The target is a PIN domain-containing protein from Actinomycetota, possibly a single domain of it, and the binder is a 112-residue nanobody. The structures here are computed, and the effects on binding, however believable, are likewise predicted rather than measured.

Target sequence: MLILDSGGLSRLSQRTRRAAALIAALRDENLWPPVVPTVVIAESTSGAARTDTNVNRLLKSCDVETIVPETTARRAGYLRARAGAGSAVDALLVAMAEPGGTVLTGDRADLEALAAHAQGVVVEVV

Starting nanobody: EVQLVESGGGLVQAGGSLRLSCVASGITINNGQMAWYRQPPGNERDWVATIFRDRTYYADSVKGRFTVSRDNAKNTLYLQMNSLEPEDTATYYCWDNGYRIWGQGTLVTVSS

Structure prediction before any mutation:
Amino acid sequence: MLILDSGGLSRLSQRTRRAAALIAALRDENLWPPVVPTVVIAESTSGAARTDTNVNRLLKSCDVETIVPETTARRAGYLRARAGAGSAVDALLVAMAEPGGTVLTGDRADLEALAAHAQGVVVEVV
Amino acid sequence: EVQLVESGGGLVQAGGSLRLSCVASGITINNGQMAWYRQPPGNERDWVATIFRDRTYYADSVKGRFTVSRDNAKNTLYLQMNSLEPEDTATYYCWDNGYRIWGQGTLVTVSS
Repeated sequence: MLILDSGGLSRLSQRTRRAAALIAALRDENLWPPVVPTVVIAESTSGAARTDTNVNRLLKSCDVETIVPETTARRAGYLRARAGAGSAVDALLVAMAEPGGTVLTGDRADLEALAAHAQGVVVEVV
Repeated sequence: EVQLVESGGGLVQAGGSLRLSCVASGITINNGQMAWYRQPPGNERDWVATIFRDRTYYADSVKGRFTVSRDNAKNTLYLQMNSLEPEDTATYYCWDNGYRIWGQGTLVTVSS
């Protein structure tokens, strides 16, 4: 499982050779399609069609996750308390990636602090 | 048909070593993310080790004693387990994150 935070979503949505190469590598590694929770969409879109064009295009090839079970939310709270760092969204992404998933991000610090208390979650920076 | 098949489990005395194998079929494991988990008798499944690209990660309880590796030509994931302790007794499972599949497990019993 590959989960995108807003930074990961933004970086992969760019119309650049680097973004295309990153996507190709993720496909070759069997990590495509990524999962994008709806709270990440709330962080990543403005509702302005021109501003959101690239993100909306990428989302068509992603699995949009609309459900956060209470057990996952409580697990996120536990992780956040133990790490002493990260937003509620960061903790949810790490909890959703358990066990053995990857969170793709533009900023590793808070997610790695959370992942240190999680079961086998890898944080990958793009 | 995608499958992961673990082997190499067995009975070993404390301080001994075992090497577990996980052969993948129906997929190519290349540089994808794979892991070992273990389920001690009567307990939940716990993470042991992960390999992704060129990096390896270990649970604190096994760090320095266990080594995860893979051979892409043989499509096989390995877990080298050294300095085994009775607390390492568990069914060991292979996990592939790309396909989100588990193997059926191989039992490791460490006697004192």

Numbering runs sequentially along each chain, with no antibody scheme. The starting nanobody sits across the target's 99–101 loop. Gln33 in CDR1, Tyr37 in the framework and Asn97 in CDR3 hydrogen-bond to that loop's backbone, and Asn97 also holds target Met1. Framework Trp47 lies against target Gln119 and Gly120. In CDR2, Arg53 forms salt bridges with target Glu29 and Glu124, and Arg55 shares Glu124.

Each round edits the baseline, the best design so far, and is judged against it. Edits always refer to the nanobody.

Round 1 is N30V+F52Y+G98S. Asn30 in CDR1 grazes target Asp28, Phe52 in CDR2 rests on target Leu31, and Gly98 in CDR3 brushes target Asn30 and Leu31. What do these edits do together?

Prediction: The combination is deleterious. Tyr52 hydrogen-bonds to target Glu29 and shifts its packing to Val122 and Glu124, Ser98 bonds to the Glu29 backbone, and Val30 makes no lasting contact. Gln33 loses its bond to target Gly101. The new polar contacts may not repay what is displaced, but no single edit can be blamed.

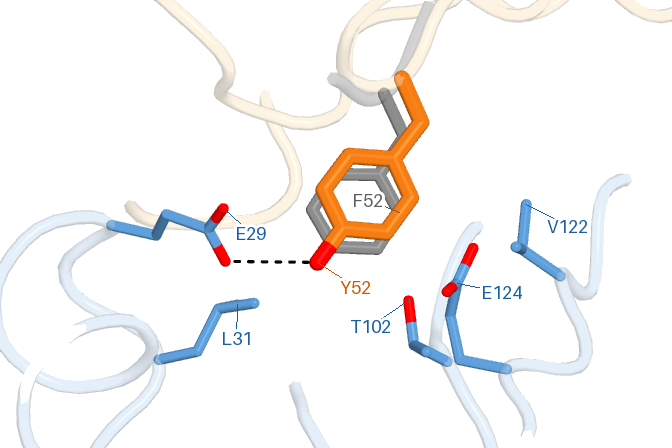
F52Y beside target Glu29, Leu31, Thr102, Val122 and Glu124, with the old side chain gray, the new one orange and the target blue. Throughout, dashed lines are the polar contacts of just the one model drawn; only those that persist from model to model count as bonds in the text.

Round 2 is T28S+N31S+Y99M. In CDR1, Thr28 skims target Asn30 and Asn31 leans on target Glu29, while Tyr99 in CDR3 lies against target Asn30. How does binding respond?

Prediction: The effect is neutral. Both serines make only glancing contact, and Met99 has no stable partner. Phe52 picks up target Glu29 as Gln33 lets go of target Gly101, so gains and losses may cancel.

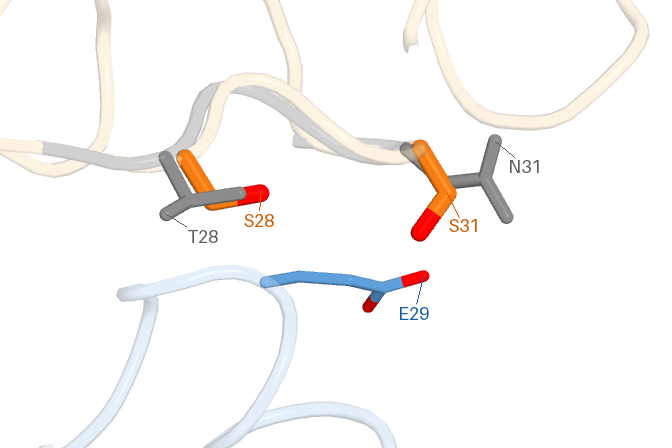
N31S and T28S, shown with target Glu29.

Round 3 is N30Y+Y57W+Y99T. Asn30 grazes target Asp28, Tyr57 in CDR2 covers target Val122, and Tyr99 meets target Asn30. What follows from rearranging the aromatic side chains?

Prediction: This set is also neutral. Trp57 still covers Val122, suggesting that either ring can serve this hydrophobic strand residue. Tyr30 and Thr99 find no regular contact, while Tyr37 gains a bond to the target Gln119 backbone and Phe52 reaches target Glu29.

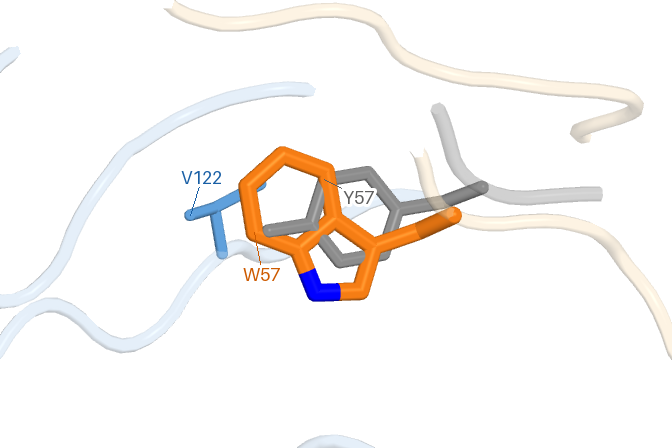
Y57W next to target Val122.

Round 4 is Y99P, replacing the CDR3 ring that rests on target Asn30. How does a proline fare here?

Prediction: The edit is beneficial and joins the baseline. Pro99 has no lasting target contact, but Trp95 now lies against target Gly100 and bonds to its backbone, and Tyr37 bonds to the target Gln119 backbone. Proline restricts backbone rotation, so it may help indirectly by shaping CDR3.

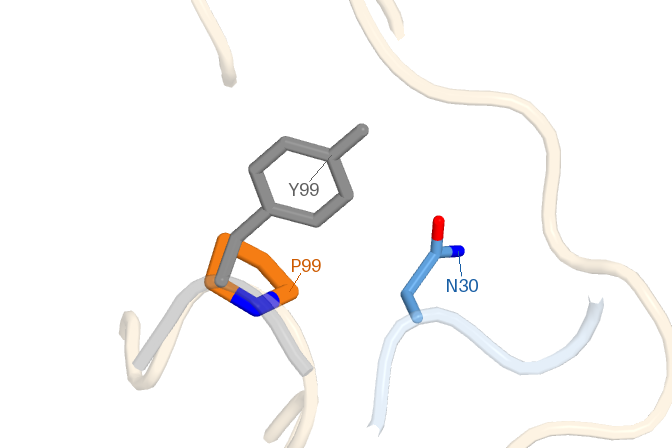
Y99P, shown with target Asn30.

Round 5 is N31P. In this baseline, Asn31 only brushes target Glu29. What does proline do in CDR1?

Prediction: It is deleterious. Pro31 settles against target Asp28 and Glu29, and Phe52 also reaches Glu29. However, the nanobody's Asn30 loses its bond to the Asp28 backbone, and Gln33 loses target Gly101 and Val122. In this setting, proline may shift CDR1 at its neighbors' expense.

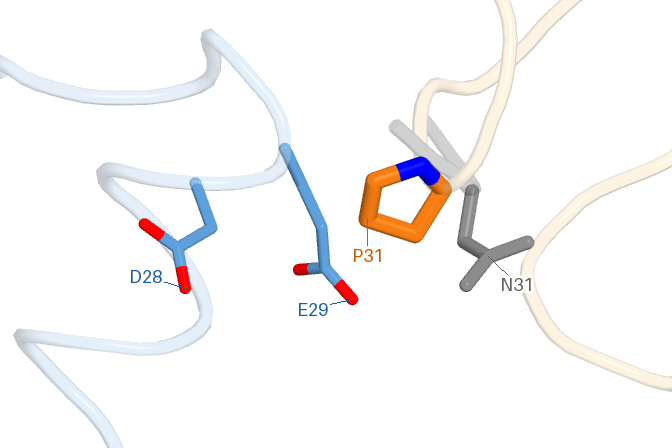
N31P beside target Asp28 and Glu29.

Round 6 is F52Y+R55K+N97S. Phe52 contacts target Leu31 and Glu124, and Arg55 pairs with Glu124. Asn97 nestles against target Met1 and Gly100, bonding to the backbone of each. What is the joint effect?

Prediction: The result is strongly deleterious. Tyr52 adds a bond to target Glu29 and packs more widely, and Lys55 keeps the salt bridge, though near the positive target Arg108. Ser97 retains only a bond to the Met1 backbone, while Tyr37 loses target Gln119 and Trp95 stops packing on Gly100. A looser hold on the loop is a plausible cause, though this round cannot separate the edits.

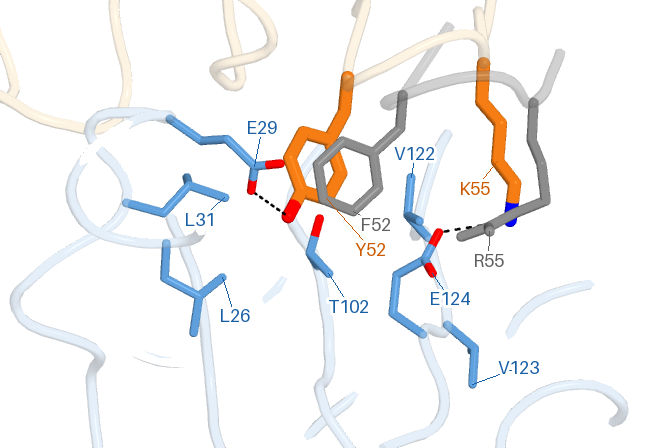
F52Y and R55K among target residues including Glu29, Leu31, Thr102 and Glu124.

Round 7 is Q33W. Gln33 hydrogen-bonds to target Thr102 and the backbone of Gly100 and Gly101, and it touches Val122. What happens with tryptophan in its place?

Prediction: The edit is strongly deleterious, and the variant cannot be placed on the target with confidence. A slim, flexible amide can both donate and accept hydrogen bonds. The rigid indole probably cannot reproduce that network and may be too bulky for the space.

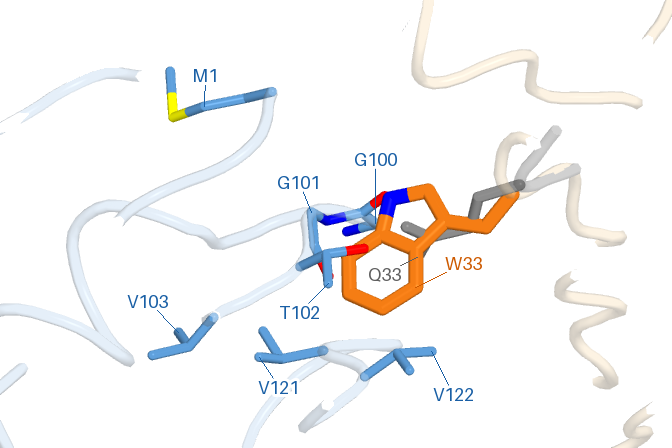
Q33W laid onto the earlier design's pose, near target Gly100, Gly101, Thr102 and Val122.

Round 8 is W95F. Trp95, at the base of CDR3, lies against target Gly100 and bonds to its backbone. How does a smaller, nonpolar ring compare?

Prediction: Phenylalanine is beneficial, so the baseline now carries W95F+Y99P. Phe95 gives up the hydrogen bond but stays against Gly100, and the nanobody's Arg100 gains a bond to the backbone of target Pro99. The compact ring may let CDR3 sit more snugly on the loop.

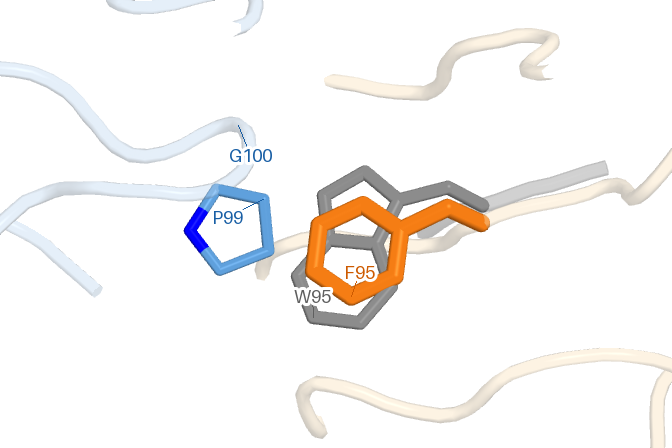
W95F next to target Pro99 and Gly100.

Round 9 repeats N31P, now with Phe95 present. Asn31 still only skims target Glu29. What is the outcome in this background?

Prediction: Here the edit is strongly deleterious. Pro31 hardly reaches target Asp28 and Glu29, Ile27 and Thr28 lose their hold on target Asn30, and Gln33 loses target Gly101. CDR1 seems to give up contacts with little in return.

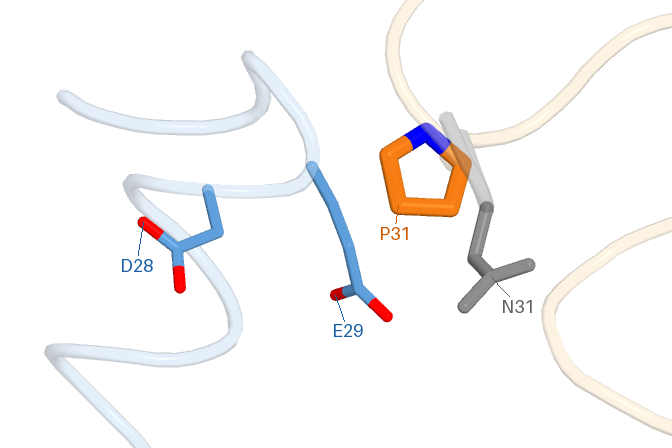
N31P, shown with target Asp28 and Glu29.

Round 10 is N97D. Asn97 packs against target Met1 and Gly100 and bonds to both backbones. What does trading its amide for an acid do?

Prediction: The swap is deleterious. Asp97 keeps its bonds to Met1 but exchanges target Gly100 for Gly101 and no longer packs closely. Phe95 slips off Gly100, and Tyr37 loses target Gln119. Aspartate has a similar shape but its charged side chain cannot donate a hydrogen bond, which probably matters beside backbone carbonyls.

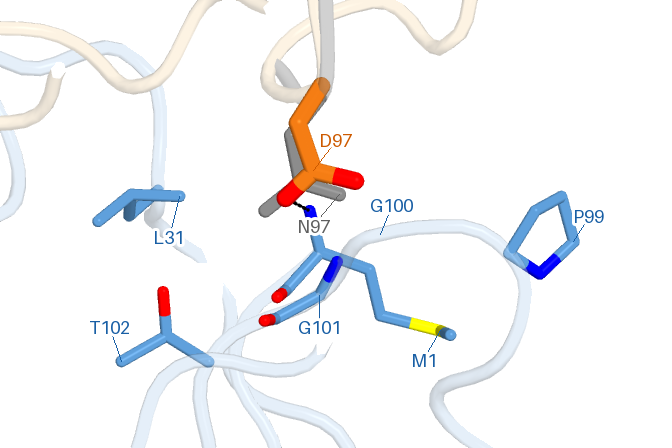
N97D among target Met1, Leu31 and residues Pro99 to Thr102.

Round 11 is F95Y. Phe95 rests on target Gly100. What difference does a hydroxyl make?

Prediction: The addition is strongly deleterious. Tyr95 has no stable target contact, and Gln33, Tyr37 and Asn97 each lose part of their grip. Since the larger tryptophan can sit here, the likely trouble is a polar group at the ring's tip, rather than overall size.

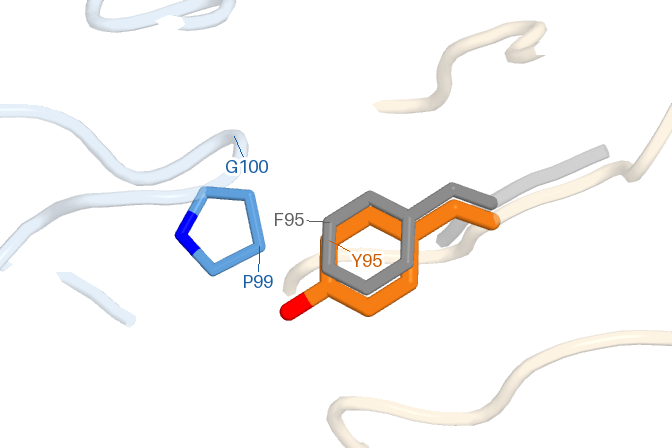
F95Y beside target Pro99 and Gly100.

Round 12 is R53W. Arg53 lies along target Glu29 and forms salt bridges with it and Glu124. How does an aromatic side chain fare between these acids?

Prediction: Tryptophan is strongly deleterious. Trp53 bonds to Glu29 and leans on Glu124, and Thr50, Phe52 and Tyr57 gain contacts, but the salt bridges vanish, as do bonds from Thr28, Gln33 and Tyr37. Extra packing apparently cannot replace a positive charge in this acidic patch.

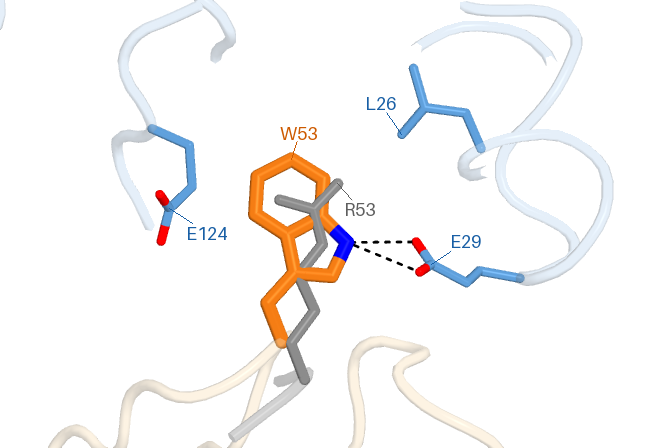
R53W with target Leu26, Glu29 and Glu124.

Round 13 is I29L+N31P+Y57D. Ile29 in CDR1 has no regular target contact, Asn31 brushes target Glu29, and Tyr57 covers target Val122. What does this set do?

Prediction: Together the edits are strongly deleterious. Leu29 stays off the target, Pro31 only grazes Glu29, and Asp57 leaves Val122 and just skims target Val121. The CDR1 losses of round 9 recur. Aspartate is probably a poor partner for valine, but N31P alone already does comparable predicted harm.

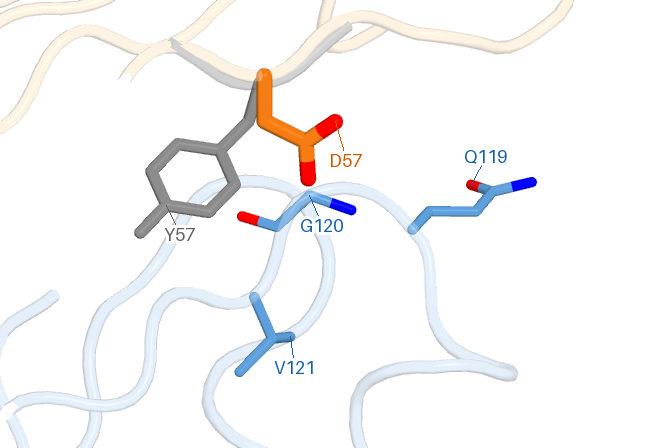
Y57D near target Gln119, Gly120 and Val121, with the old binder laid onto the new pose.

Round 14 is R55K alone. Arg55 forms a salt bridge with target Glu124. Does the kind of positive side chain matter?

Prediction: The exchange is neutral, and the baseline keeps arginine. Lys55 preserves the salt bridge, with no evident penalty for approaching target Arg108. Charge seems to count for more here than the shape of the group carrying it.

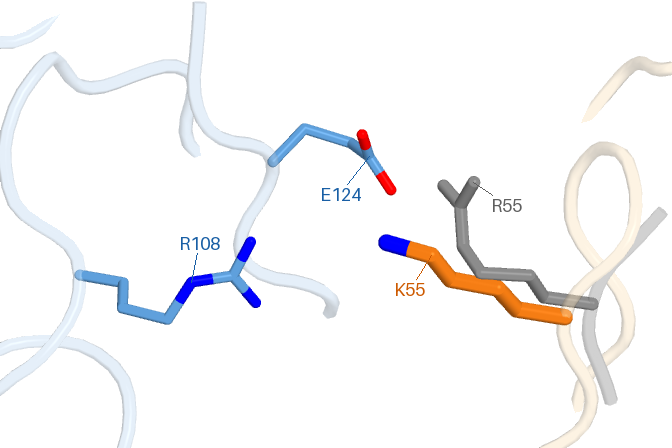
R55K with target Arg108 and Glu124.

Round 15 is N97S alone. Asn97 links target Met1 and Gly100 through packing and hydrogen bonds. What happens with a shorter polar side chain?

Prediction: Serine is strongly deleterious. Only its main-chain bond to Met1 survives. Tyr37, Phe95 and the nanobody's Arg100 also lose contacts, although Phe52 gains target Val122. Serine is probably too short to span the site, and this edit could account for much of the loss in round 6.

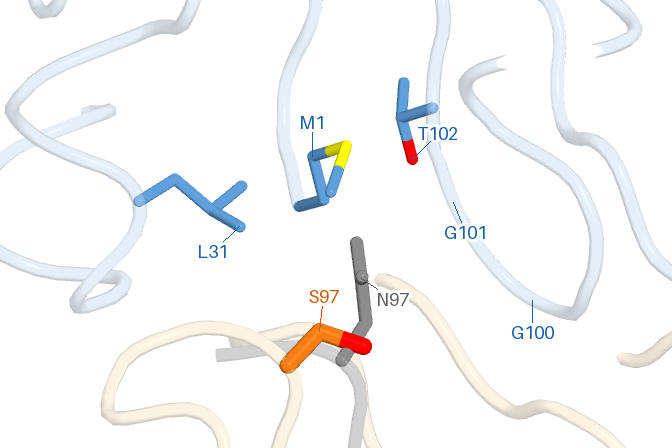
N97S among target Met1, Leu31, Gly100, Gly101 and Thr102.

Round 16 is N30D. The nanobody's Asn30 now hydrogen-bonds to target Asp28. What does an acid do at this position?

Prediction: The change is neutral. Asp30 makes no lasting contact, as might be expected of one acid near another, and the remaining contacts hold. This bond at the interface's edge appears dispensable.

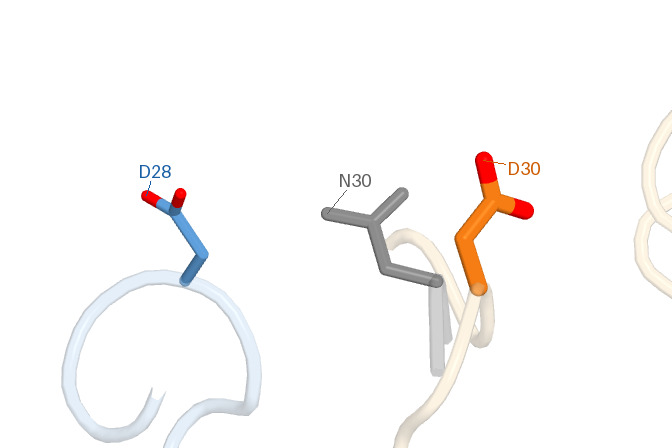
N30D, shown with target Asp28.

Round 17 is I29L+F52Y+R53G. Ile29 has no regular partner, Phe52 rests on target Leu31, and Arg53 bridges target Glu29 and Glu124. How does this combination fare?

Prediction: It is strongly deleterious. Tyr52 bonds to Glu29 and packs against it and Val122, but Leu29 and Gly53 make no stable contact, and Ile27 and Thr28 release target Asn30. The missing salt bridges are the likeliest cause, consistent with round 12, though the other edits may contribute.

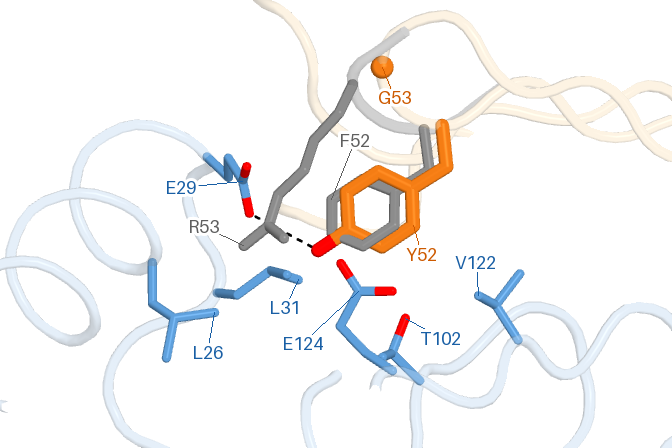
F52Y and R53G near target residues including Glu29, Leu31, Val122 and Glu124.

Round 18 is N31P+M34N+P99Y. Asn31 brushes target Glu29, while Met34 in CDR1 and Pro99 in CDR3 have no lasting target contact. What do these edits yield?

Prediction: The combination is beneficial and becomes the baseline. Pro31 rests on target Asp28 and Glu29, the restored Tyr99 meets target Asn30, and Asn34 stays off the target. Ile27, Thr28 and Gln33 lose the same contacts as in round 9, so contacts alone do not explain the gain. Asn34 or Tyr99 may help the loops accommodate Pro31, but neither is tested alone in this background.

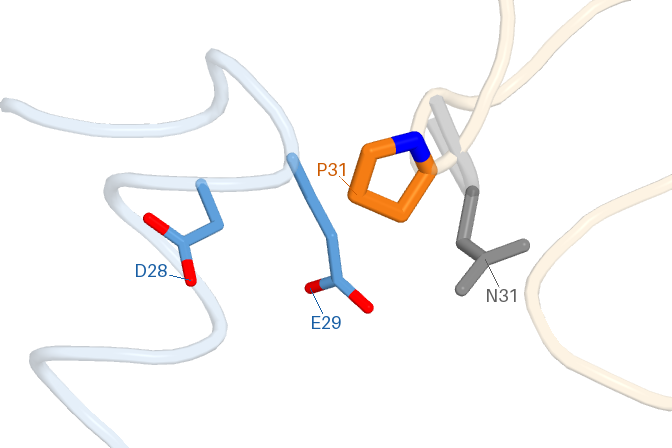
N31P next to target Asp28 and Glu29.

This design is the best overall. It differs from the start by N31P+M34N+W95F, has a confidently modelled interface and is predicted to bind far better.

Final nanobody: EVQLVESGGGLVQAGGSLRLSCVASGITINPGQNAWYRQPPGNERDWVATIFRDRTYYADSVKGRFTVSRDNAKNTLYLQMNSLEPEDTATYYCFDNGYRIWGQGTLVTVSS

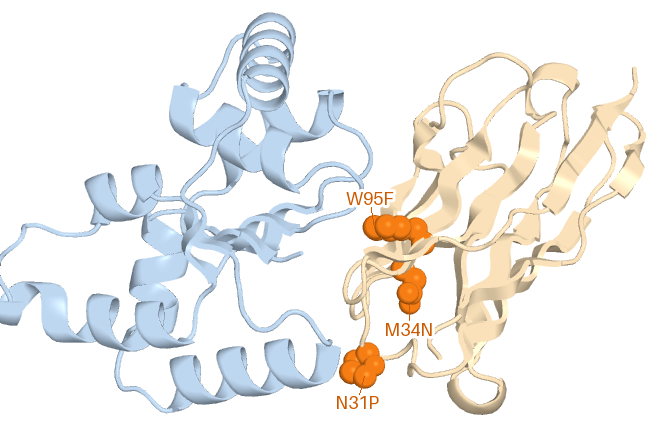
The whole final complex, with the target pale blue, the nanobody pale orange and side chains that differ from the start as orange spheres.

The predictions favor a binder that closely matches the backbone of the target's 99–101 loop. That means the amides of Gln33 and Asn97, with Asn97 also holding target Met1, and a compact nonpolar ring at position 95. Framework Tyr37 and Trp47 extend the interface to target Gln119 and Gly120, though neither is varied. Target Glu29 and Glu124 call for positive partners: arginine at 53, and arginine or lysine at 55. An aromatic ring at 57 suits target Val122, and phenylalanine remains the choice at 52, where tyrosine appears only in losing combinations.

The predictions disfavor tryptophan at 33, tyrosine at 95, serine or aspartate at 97, and loss of the charge at 53. Positions 30 and 99 look more tolerant. Proline at 31 is unfavorable alone and is favored only in the company of Asn34 and Tyr99, so those residues are best kept together.